# A nanobody against the Rex repressor

The site on this target combines a modest nonpolar patch, presented by helices, with loops rich in lysine and arginine. A binder has to cover the first while accommodating the long, flexible, charged side chains of the second. The target was the redox-sensing transcriptional repressor Rex from an unclassified Candidatus Omnitrophota bacterium, and the binder was a nanobody. All structures, and all verdicts on whether a change helped or hurt binding, came from computation rather than measurement.

Target sequence: MHKEKIPKTTIYRLALYLRTLEKVAREKKVFISSQEMGKLCGVDSAQLRKDLSYFGQFGEVGRGYNVSILITNLKKILKLHRRVWKVALAGVGHLGTALLSYRGFREAGFDICCAFDSDPQKIGKKIQRVKIYSHKKMREVILKHRIKIGIIAVPPESAPDVAEKMVSAGVKALLNFAPVRLSFSSSVIVKNVDLSTELLSLPFYLKC

Starting nanobody: EVQLVESGGGLVQAGGSLRLSCVASGITLDTILVAWYRQPPGNERDWVATIWKTSTHYADSVKGRFTVSRDNAKNTLYLQMNSLEPEDTATYYCWDNDDDIWGQGTLVTVSS

Predicted starting complex, target first:
């Protein structure tokens, strides 16, 4: 292990910083201050500077951060530099189909290269050049391509079994859209995205 | 440092058997997913068999003929290959899923 333990929230914010910097770079900006970057990310500039300090000195006094250099360094830190991660998708319903059509993942270094569904009407078909396999083929296809990242977009009843099958085939990171908590040992990272929980929190902030 | 060393390859007649070994150092095999792959001459590396905890899985082309096993005391992965066919001719590799590390491979040649 390295010299110090880096907070999980720091890693999440690094991804946020990278996405923001890529937009700024498309607008041809060469340097950005931590204050401006913090405003764009919704993060305090002191927090942003602390997050980056875990990995080195990136700023230039009086000029802020060089956008292209910081992008490259963030990609190296996040293991995205000169690398495309293969991803397996389980569940080709409305959400799964939308995820297959979203071009932003490939631009971010993620290639959904195979999909899985139990519906005989879908098996064997392609969406956005991605073949849909039976769930019965899941281990074989994942192992053939040595896929380490899985997306779960199946109904909640199926999500635990699908996740177990993916992990048993070597998947080490899961992005779970099913409205059920998934957890594994510390060797497998699960990010649970529960859209209903996000929505449920919003009325708290409204005036009655 | 994680290292994997395969051995046991060689020349065998069709219908024969071989046992391949993969000795691991720097990691405990019973805590990770480990697998055998093979690369036929002029082709891409393809999956053969996997062991994870007590579960084993096989590619359709080898099911019933090959058996993957692990000796935890020796930290060694085995592939027992029976009823060998000329199509089984390949360099066989063991693979550590956690570290994404390969051994150097062991050549198996099945003569007709």
């Amino acid at each position: 292990m390295h010299k110090e333990k880096i907070p999980k929230t720091t890693i999440y914010r690094l991804a946020l910083y990278l996405r923001t910097l890529e937009k700024v770079a498309r607008e041809k900006k060469v340097f950005i201050s931590s204050q401006e970057m913090g405003k764009l990310c919704g993060v305090d500039s002191a927090q942003l500077r602390k997050d980056l300090s875990y990995f080195g000195q990136f700023g230039e006094v009086g000029r802020g951060y060089n956008v292209s250099i910081l992008i490259t360094n963030l990609k190296k830190i996040l293991k995205l530099h000169r690398r495309v991660w293969k991803v397996a998708l389980a569940g080709v319903g409305h959400l799964g189909t939308a995820l297959l059509s979203y071009r932003g993942f490939r631009e971010a270094g993620f290639d959904i290269c195979c999909a899985f569904d139990s519906d005989p009407q879908k098996i064997g078909k392609k969406i956005q050049r991605v073949k849909i396999y039976s769930h019965k083929k899941m281990r074989e296809v994942i192992l053939k391509h040595r896929i380490k990242i899985g997306i779960i977009a199946v109904p909640p009843e199926s999500a635990p079994d699908v996740a177990e099958k993916m992990v048993s085939a070597g998947v080490k990171a899961l992005l779970n859209f099913a409205p059920v908590r998934l957890s594994f040992s510390s060797s497998v990272i699960v990010k649970n995205v529960d859209l209903s929980t996000e929505l449920l929190s919003l009325p708290f902030y409204l005036k009655c | 440092e994680v290292q994997l060393v395969e051995s046991g390859g060689g020349l065998v007649q069709a219908g024969g058997s071989l046992r391949l070994s993969c000795v691991a150092s720097g990691i405990t095999l019973d805590t990770i997913l480990v697998a055998w792959y093979r690369q036929p001459p002029g082709n891409e590396r393809d999956w053969v068999a996997t062991i994870w905890k007590t579960s084993t899985h096989y590619a359709d082309s080898v099911k019933g003929r090959f058996t993957v096993s692990r000796d935890n005391a020796k930290n060694t992965l085995y592939l027992q290959m029976n009823s060998l066919e000329p199509e089984d001719t390949a360099t066989y590799y063991c693979w550590d899923n956690d570290d994404d590390i390969w051994g150097q491979g062991t050549l198996v040649t099945v003569s007709s």

Numbering runs sequentially along each chain, not by an antibody scheme. Every replacement was made in the binder and compared with the working design, the best one up to that point.

## 1. Position 100

The first round introduced p.Asp100Glu in CDR3, where the aspartate only grazed the target's Arg83 and Lys148. The replacement made predicted binding stronger and entered the working design. Glu100 formed salt bridges with both residues and lay against Lys148, which lost its contact with the binder's Trp95. The extra methylene probably brought the carboxylate within reach of both charges.

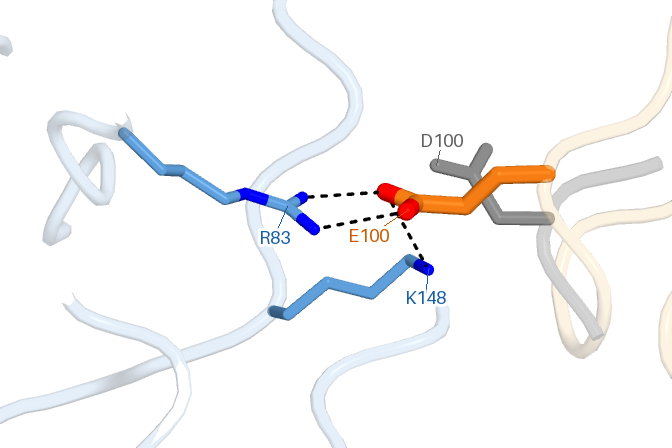
p.Asp100Glu beside the target's Arg83 and Lys148, with the old side chain gray, the new one orange and target residues blue. Only one of the repeated predictions is pictured each time, with dashes for its possible hydrogen bonds; the description keeps to bonds found in a majority of the models.

## 2. Position 50

Thr50 in CDR2 rested against the target's helical Leu143 before p.Thr50Ser removed its methyl group. In silico, the variant's affinity improved over the working design, and serine was carried forward. Ser50 still touched Leu143, so its contacts did not explain the gain.

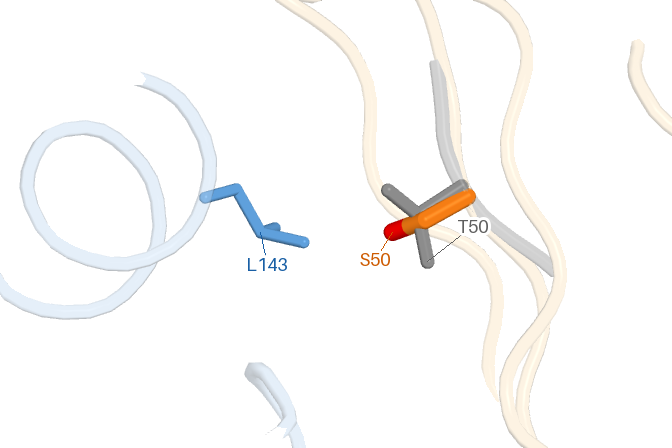
p.Thr50Ser beside the target's Leu143.

## 3. Positions 50, 57 and 100

This round combined p.Ser50Thr, p.His57Tyr and p.Glu100Asp. The old residues met the target's Leu143, Arg139 and the Arg83/Lys148 pair, respectively. The predicted outcome for engagement of the target was a loss, and the set was dropped.

Thr50 and Tyr57 kept the same partners, but Asp100 gave up the salt bridges. The binder's Trp95 regained Lys148, while its Leu33 lost a contact with Leu143. Undoing both earlier gains could account for the decline, leaving the tyrosine's own effect unknown.

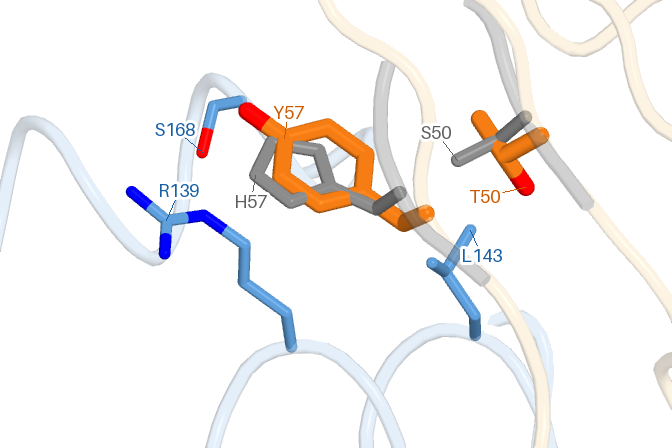
p.His57Tyr and p.Ser50Thr with the target's Arg139, Leu143 and Ser168.

## 4. Position 97

Asn97 in CDR3 lay along the target's Lys148, made a backbone hydrogen bond to it, and hydrogen-bonded to the backbone of Gly170. The replacement p.Asn97Asp made modelled binding much weaker and was discarded.

Asp97 kept the backbone bond and gained a salt bridge to Lys148, but the Gly170 bond vanished, and binder residues 33 and 50 left Leu143. Unlike an amide, a carboxylate cannot donate a hydrogen bond, and the new charge pair apparently did not compensate.

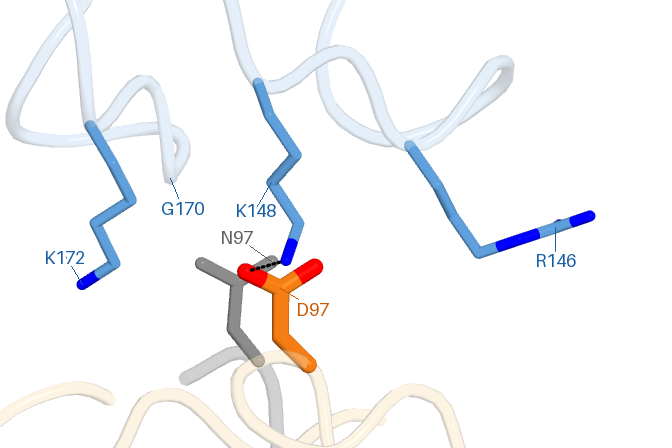
p.Asn97Asp among the target's Arg146, Lys148, Gly170 and Lys172.

## 5. Position 95

The replacement p.Trp95Phe shrank the CDR3 ring that lay against the target's Arg146. Computed affinity fell far below that of the working design, so tryptophan stayed. Phe95 still reached Arg146, but the binder's Asn97 lost its packing with Lys148 and its bond to Gly170. Position 95 may therefore help hold the neighboring loop in place.

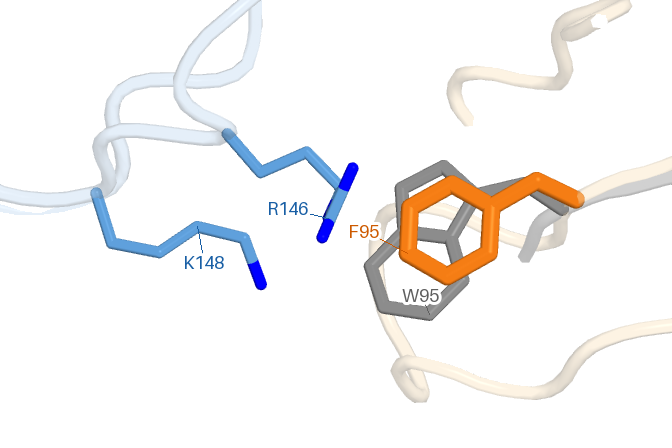
p.Trp95Phe beside the target's Arg146 and Lys148.

## 6. Positions 33, 50 and 98

Here p.Leu33Phe, p.Ser50Tyr and p.Asp98His came together. Leu33 in CDR1 had touched the target's Leu143 and Ala169, Ser50 had touched Leu143, and Asp98 in CDR3 had paired with Lys172. The modelled result for target engagement was a severe loss, and none was kept. The variant could not be placed reliably on the target. Crowding around Leu143 and removal of the acid were both plausible causes.

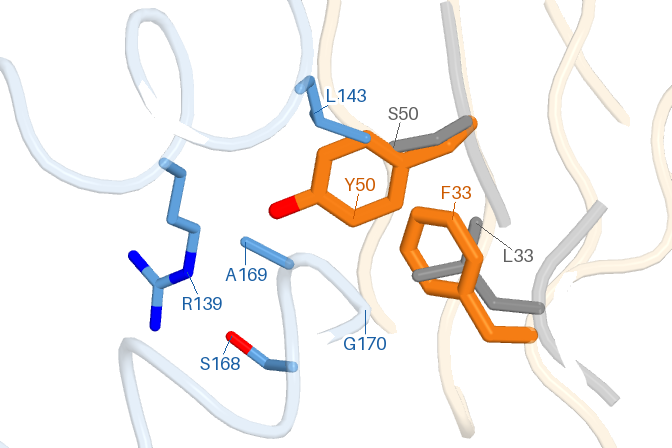
p.Leu33Phe and p.Ser50Tyr with the target's Arg139, Leu143, Ser168, Ala169 and Gly170.

## 7. Position 100

With p.Glu100Trp, an indole replaced the acid bridging the target's Arg83 and Lys148. This made predicted binding much weaker, and glutamate remained. Trp100 leaned on the target's Trp85 and Lys148, while the binder's Asn97 lost its packing with that lysine. Added nonpolar surface seemed a poor exchange for the salt bridges.

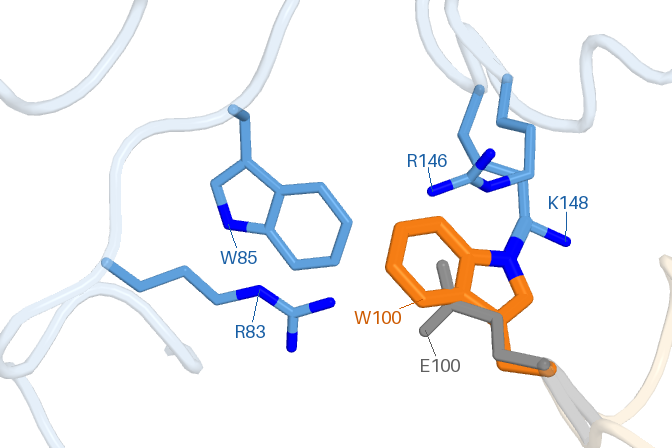
p.Glu100Trp among the target's Arg83, Trp85, Arg146 and Lys148.

## 8. Positions 50, 97 and 98

The replacements p.Ser50Lys, p.Asn97Gly and p.Asp98Asn altered residues that met the target's Leu143, Lys148 and Gly170, and Lys172, respectively. In silico, affinity declined sharply relative to the working design, which stood unchanged. No dependable binding geometry emerged. The set made the binder more positive against a basic site and deleted the Asn97 amide, but these effects could not be separated.

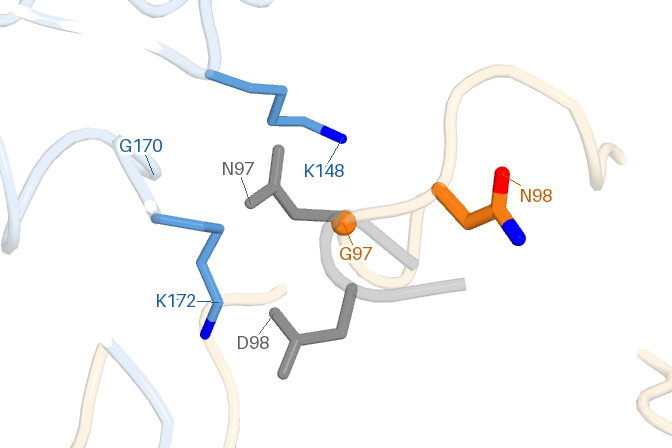
p.Asn97Gly and p.Asp98Asn near the target's Lys148, Gly170 and Lys172, with the variant superimposed on the earlier design's pose.

## 9. Position 33

Leu33, touching the target's Leu143 and Ala169, was exchanged for its isomer by p.Leu33Ile. The consequence for predicted engagement was a large loss, and leucine was retained. Ile33 kept Ala169 but met Ser168 instead of Leu143. With size and polarity essentially unchanged, branching nearer the backbone probably spoiled the fit.

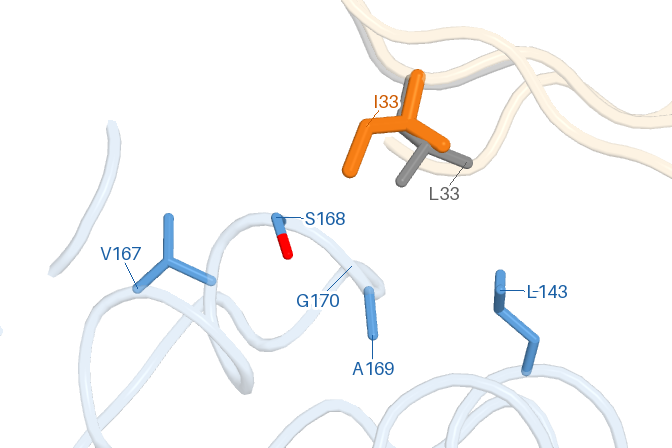
p.Leu33Ile with the target's Leu143, Val167, Ser168, Ala169 and Gly170.

## 10. Position 100

The replacement p.Glu100Gln neutralized the partner of the target's Arg83 and Lys148 while preserving its length. It made computed binding weaker and was not adopted. Gln100 still lay against Lys148 but formed no salt bridges. Together with the aspartate result, this suggested that charge and reach both mattered.

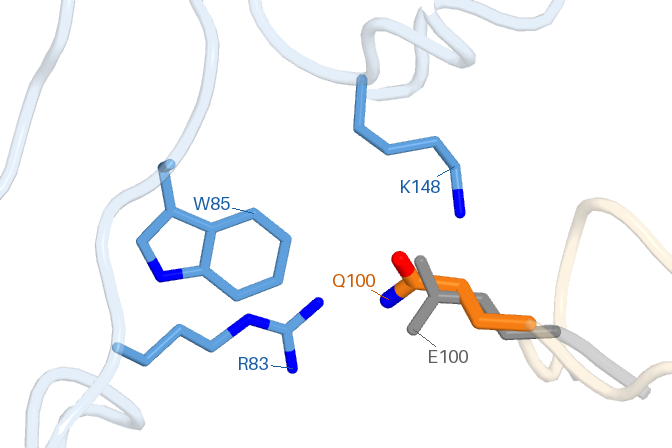
p.Glu100Gln beside the target's Arg83, Trp85 and Lys148.

## 11. Position 33

In p.Leu33Arg, a long cation replaced the leucine contacting the target's Leu143 and Ala169. Modelled affinity dropped steeply against the working design, and the variant was set aside. Its position on the target was uncertain. A guanidinium group was probably ill suited to a nonpolar spot on an already positive surface.

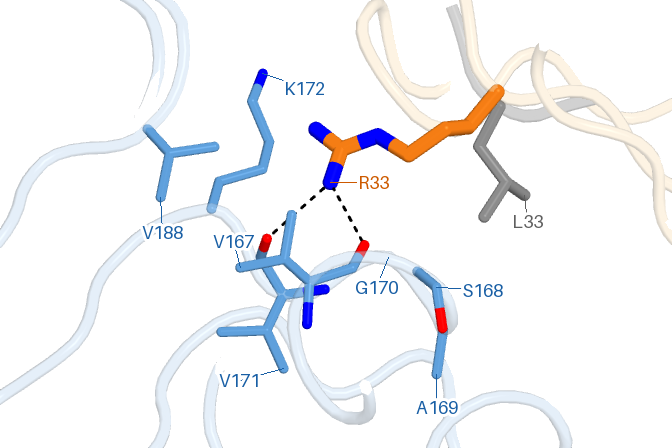
p.Leu33Arg near the target's Val167 to Lys172 and Val188.

## 12. Positions 33, 52 and 97

This round joined p.Leu33Ile, p.Trp52Ser and p.Asn97Phe. Leu33 had met the target's Leu143 and Ala169, Trp52 in CDR2 had covered Val167 and Ser168, and Asn97 had bonded to Lys148 and Gly170. The predicted effect on engagement was a heavy loss, so nothing was carried forward. No trustworthy complex was obtained. Isoleucine had already fared badly alone, so the other replacements could not be judged individually.

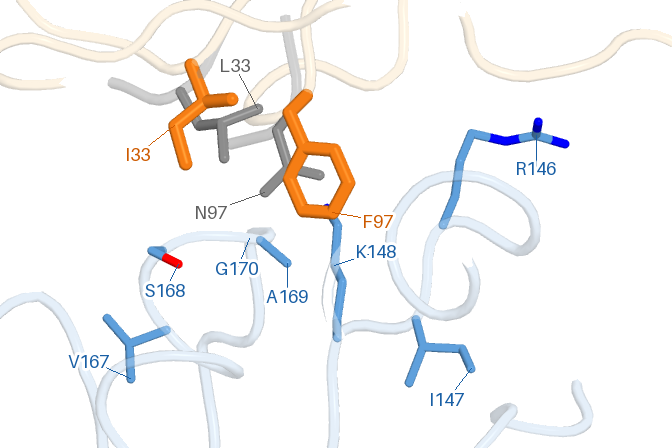
p.Asn97Phe and p.Leu33Ile with the target's Arg146 to Lys148 and Val167 to Gly170.

## 13. Positions 28, 50 and 57

Next came p.Thr28Ile, p.Ser50Val and p.His57Tyr. Thr28 in CDR1 had no lasting target contact, Ser50 touched the target's Leu143, and His57 in CDR2 lay against Arg139. Together they made predicted binding stronger, and all three entered the working design.

Ile28 stayed clear of the target, Val50 kept Leu143, and Tyr57 reached Ser168 as well as Arg139. The binder's Leu33 lost Leu143, and its Asp60 lost a salt bridge with Lys137. Valine's nonpolar surface and tyrosine's longer reach may have helped, but neither was tested alone.

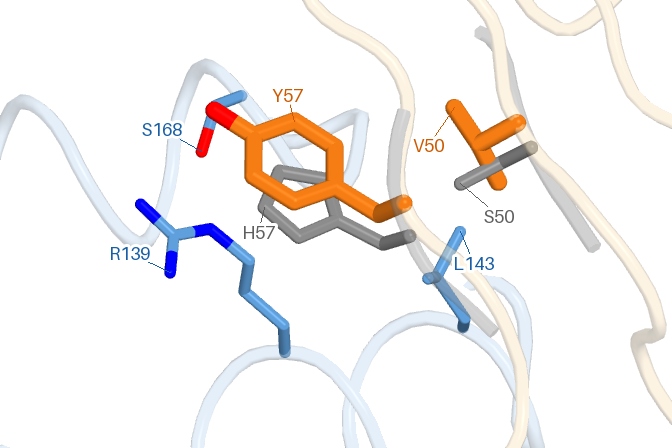
p.His57Tyr and p.Ser50Val with the target's Arg139, Leu143 and Ser168.

## 14. Position 33

Leu33 now touched only the target's Ala169, and p.Leu33Asn substituted a polar group of similar shape. In silico, affinity sank well below that of the working design, which kept leucine. Asn33 hydrogen-bonded to the backbone of Ser168 and touched Gly170, but left Ala169. Given the isoleucine and arginine results, this position appeared to need both leucine's shape and its nonpolar character.

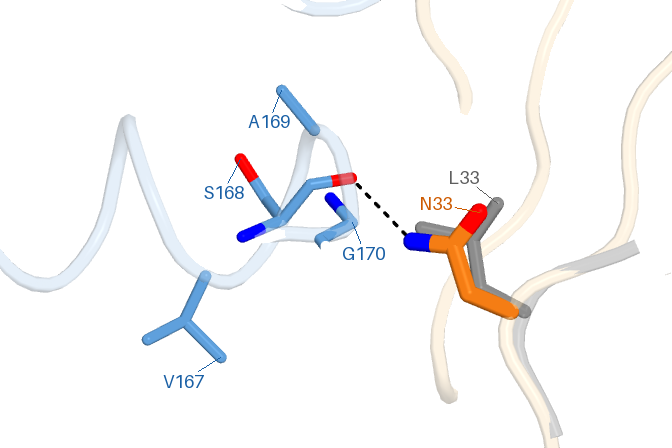
p.Leu33Asn beside the target's Val167, Ser168, Ala169 and Gly170.

## 15. Positions 50, 52 and 100

The replacements p.Val50Thr, p.Trp52Asn and p.Glu100Asp changed residues facing the target's Leu143, Ser168 and the Arg83/Lys148 pair, respectively. The computed outcome for engagement was a loss, and the working design was retained.

Thr50 kept Leu143, Asn52 hydrogen-bonded to the Ser168 backbone, and Asp100 bridged only to Arg83. The binder's Tyr57 traded its Ser168 contact for a hydrogen bond to Arg139, and its Trp95 regained Lys148. The shorter acid was a likely contributor, though the missing indole could also have mattered.

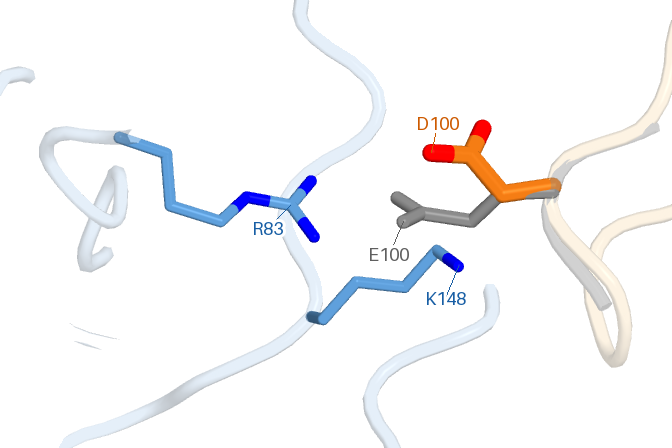
p.Glu100Asp beside the target's Arg83 and Lys148.

## 16. Position 95

With p.Trp95Tyr, a phenol replaced the indole resting on the target's Arg146. Predicted binding was essentially no different, and tryptophan stayed. Tyr95 kept Arg146 and hydrogen-bonded to Lys148, while the binder's Asn97 swapped its backbone bond with that lysine for another hydrogen bond to it. The hydroxyl may have supplied reach and polarity that phenylalanine lacked.

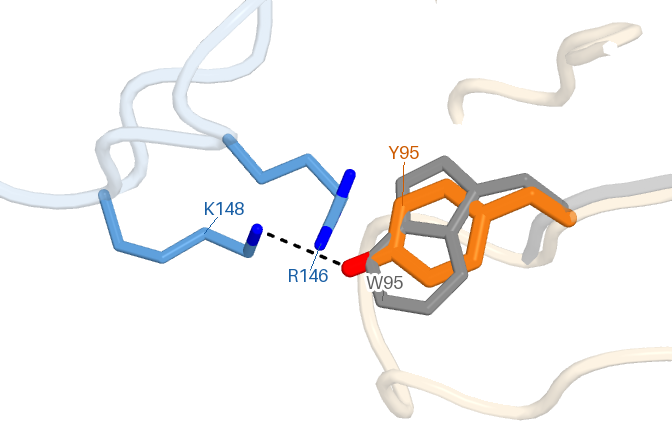
p.Trp95Tyr beside the target's Arg146 and Lys148.

## 17. Position 98

Asp98 lay against the target's Lys172 and formed a salt bridge with it before p.Asp98Tyr. The variant's modelled affinity declined greatly relative to the working design, and it was rejected. Tyr98 made only a backbone hydrogen bond to Lys172. Losing the charge pair was the likely cause, consistent with the combinations that also removed this acid.

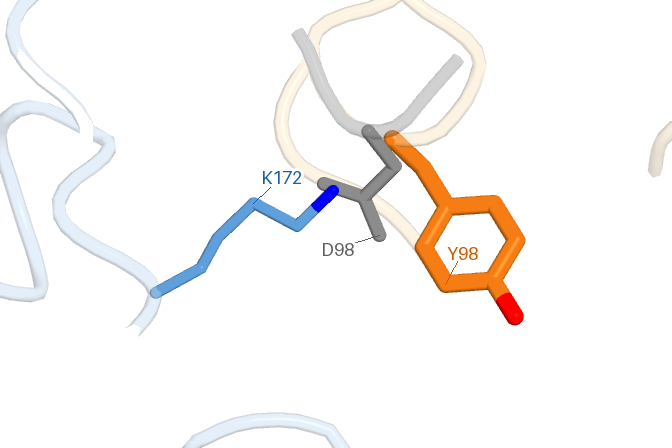
p.Asp98Tyr beside the target's Lys172.

## The final design and what the site favors

The best design came from round 13 and differed from the start by p.Thr28Ile, p.Thr50Val, p.His57Tyr and p.Asp100Glu. Its interface was modelled with confidence, and its predicted binding was far better than the starting nanobody's.

Final sequence: EVQLVESGGGLVQAGGSLRLSCVASGIILDTILVAWYRQPPGNERDWVAVIWKTSTYYADSVKGRFTVSRDNAKNTLYLQMNSLEPEDTATYYCWDNDDEIWGQGTLVTVSS

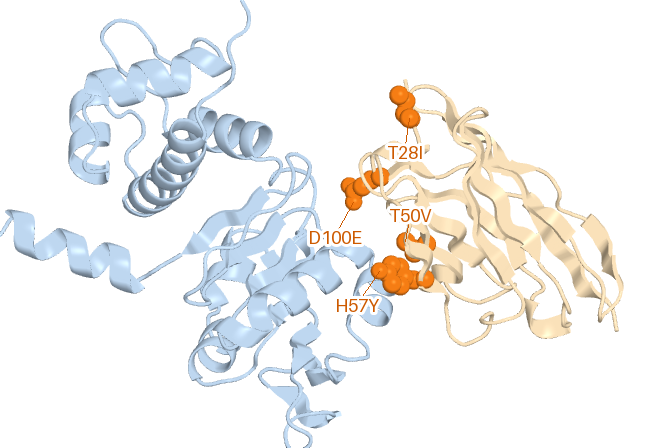
The final complex, with the target pale blue, the binder pale orange and side chains that differ from the start as orange spheres.

Against the target's basic loops, the predictions favored precisely placed acids: Glu100 spanning Arg83 and Lys148, and Asp98 paired with Lys172. Position 97 did best as a neutral asparagine bonding to Lys148 and the Gly170 backbone. Position 95 suited tryptophan or tyrosine against Arg146.

Against the helices, they favored Leu33 at Ala169 and a small residue at position 50 beside Leu143. Serine beat threonine there, while valine was supported only in combination, as was Tyr57. Trp52 covered Ser168 but was never replaced alone.

The untested framework also carried part of the interface. The binder's Tyr37 bonded to the Leu143 backbone and, with Trp102, flanked Arg146. Its Trp47 covered Glu140, Leu143 and Lys144, and its Asp46 paired with Lys144. The binder's Asp60 remained close to the like charge of the target's Glu140.

The predictions argued against shortening or neutralizing Glu100, removing the acid at 98, adding one at 97, using phenylalanine at 95, or changing the shape or polarity of Leu33.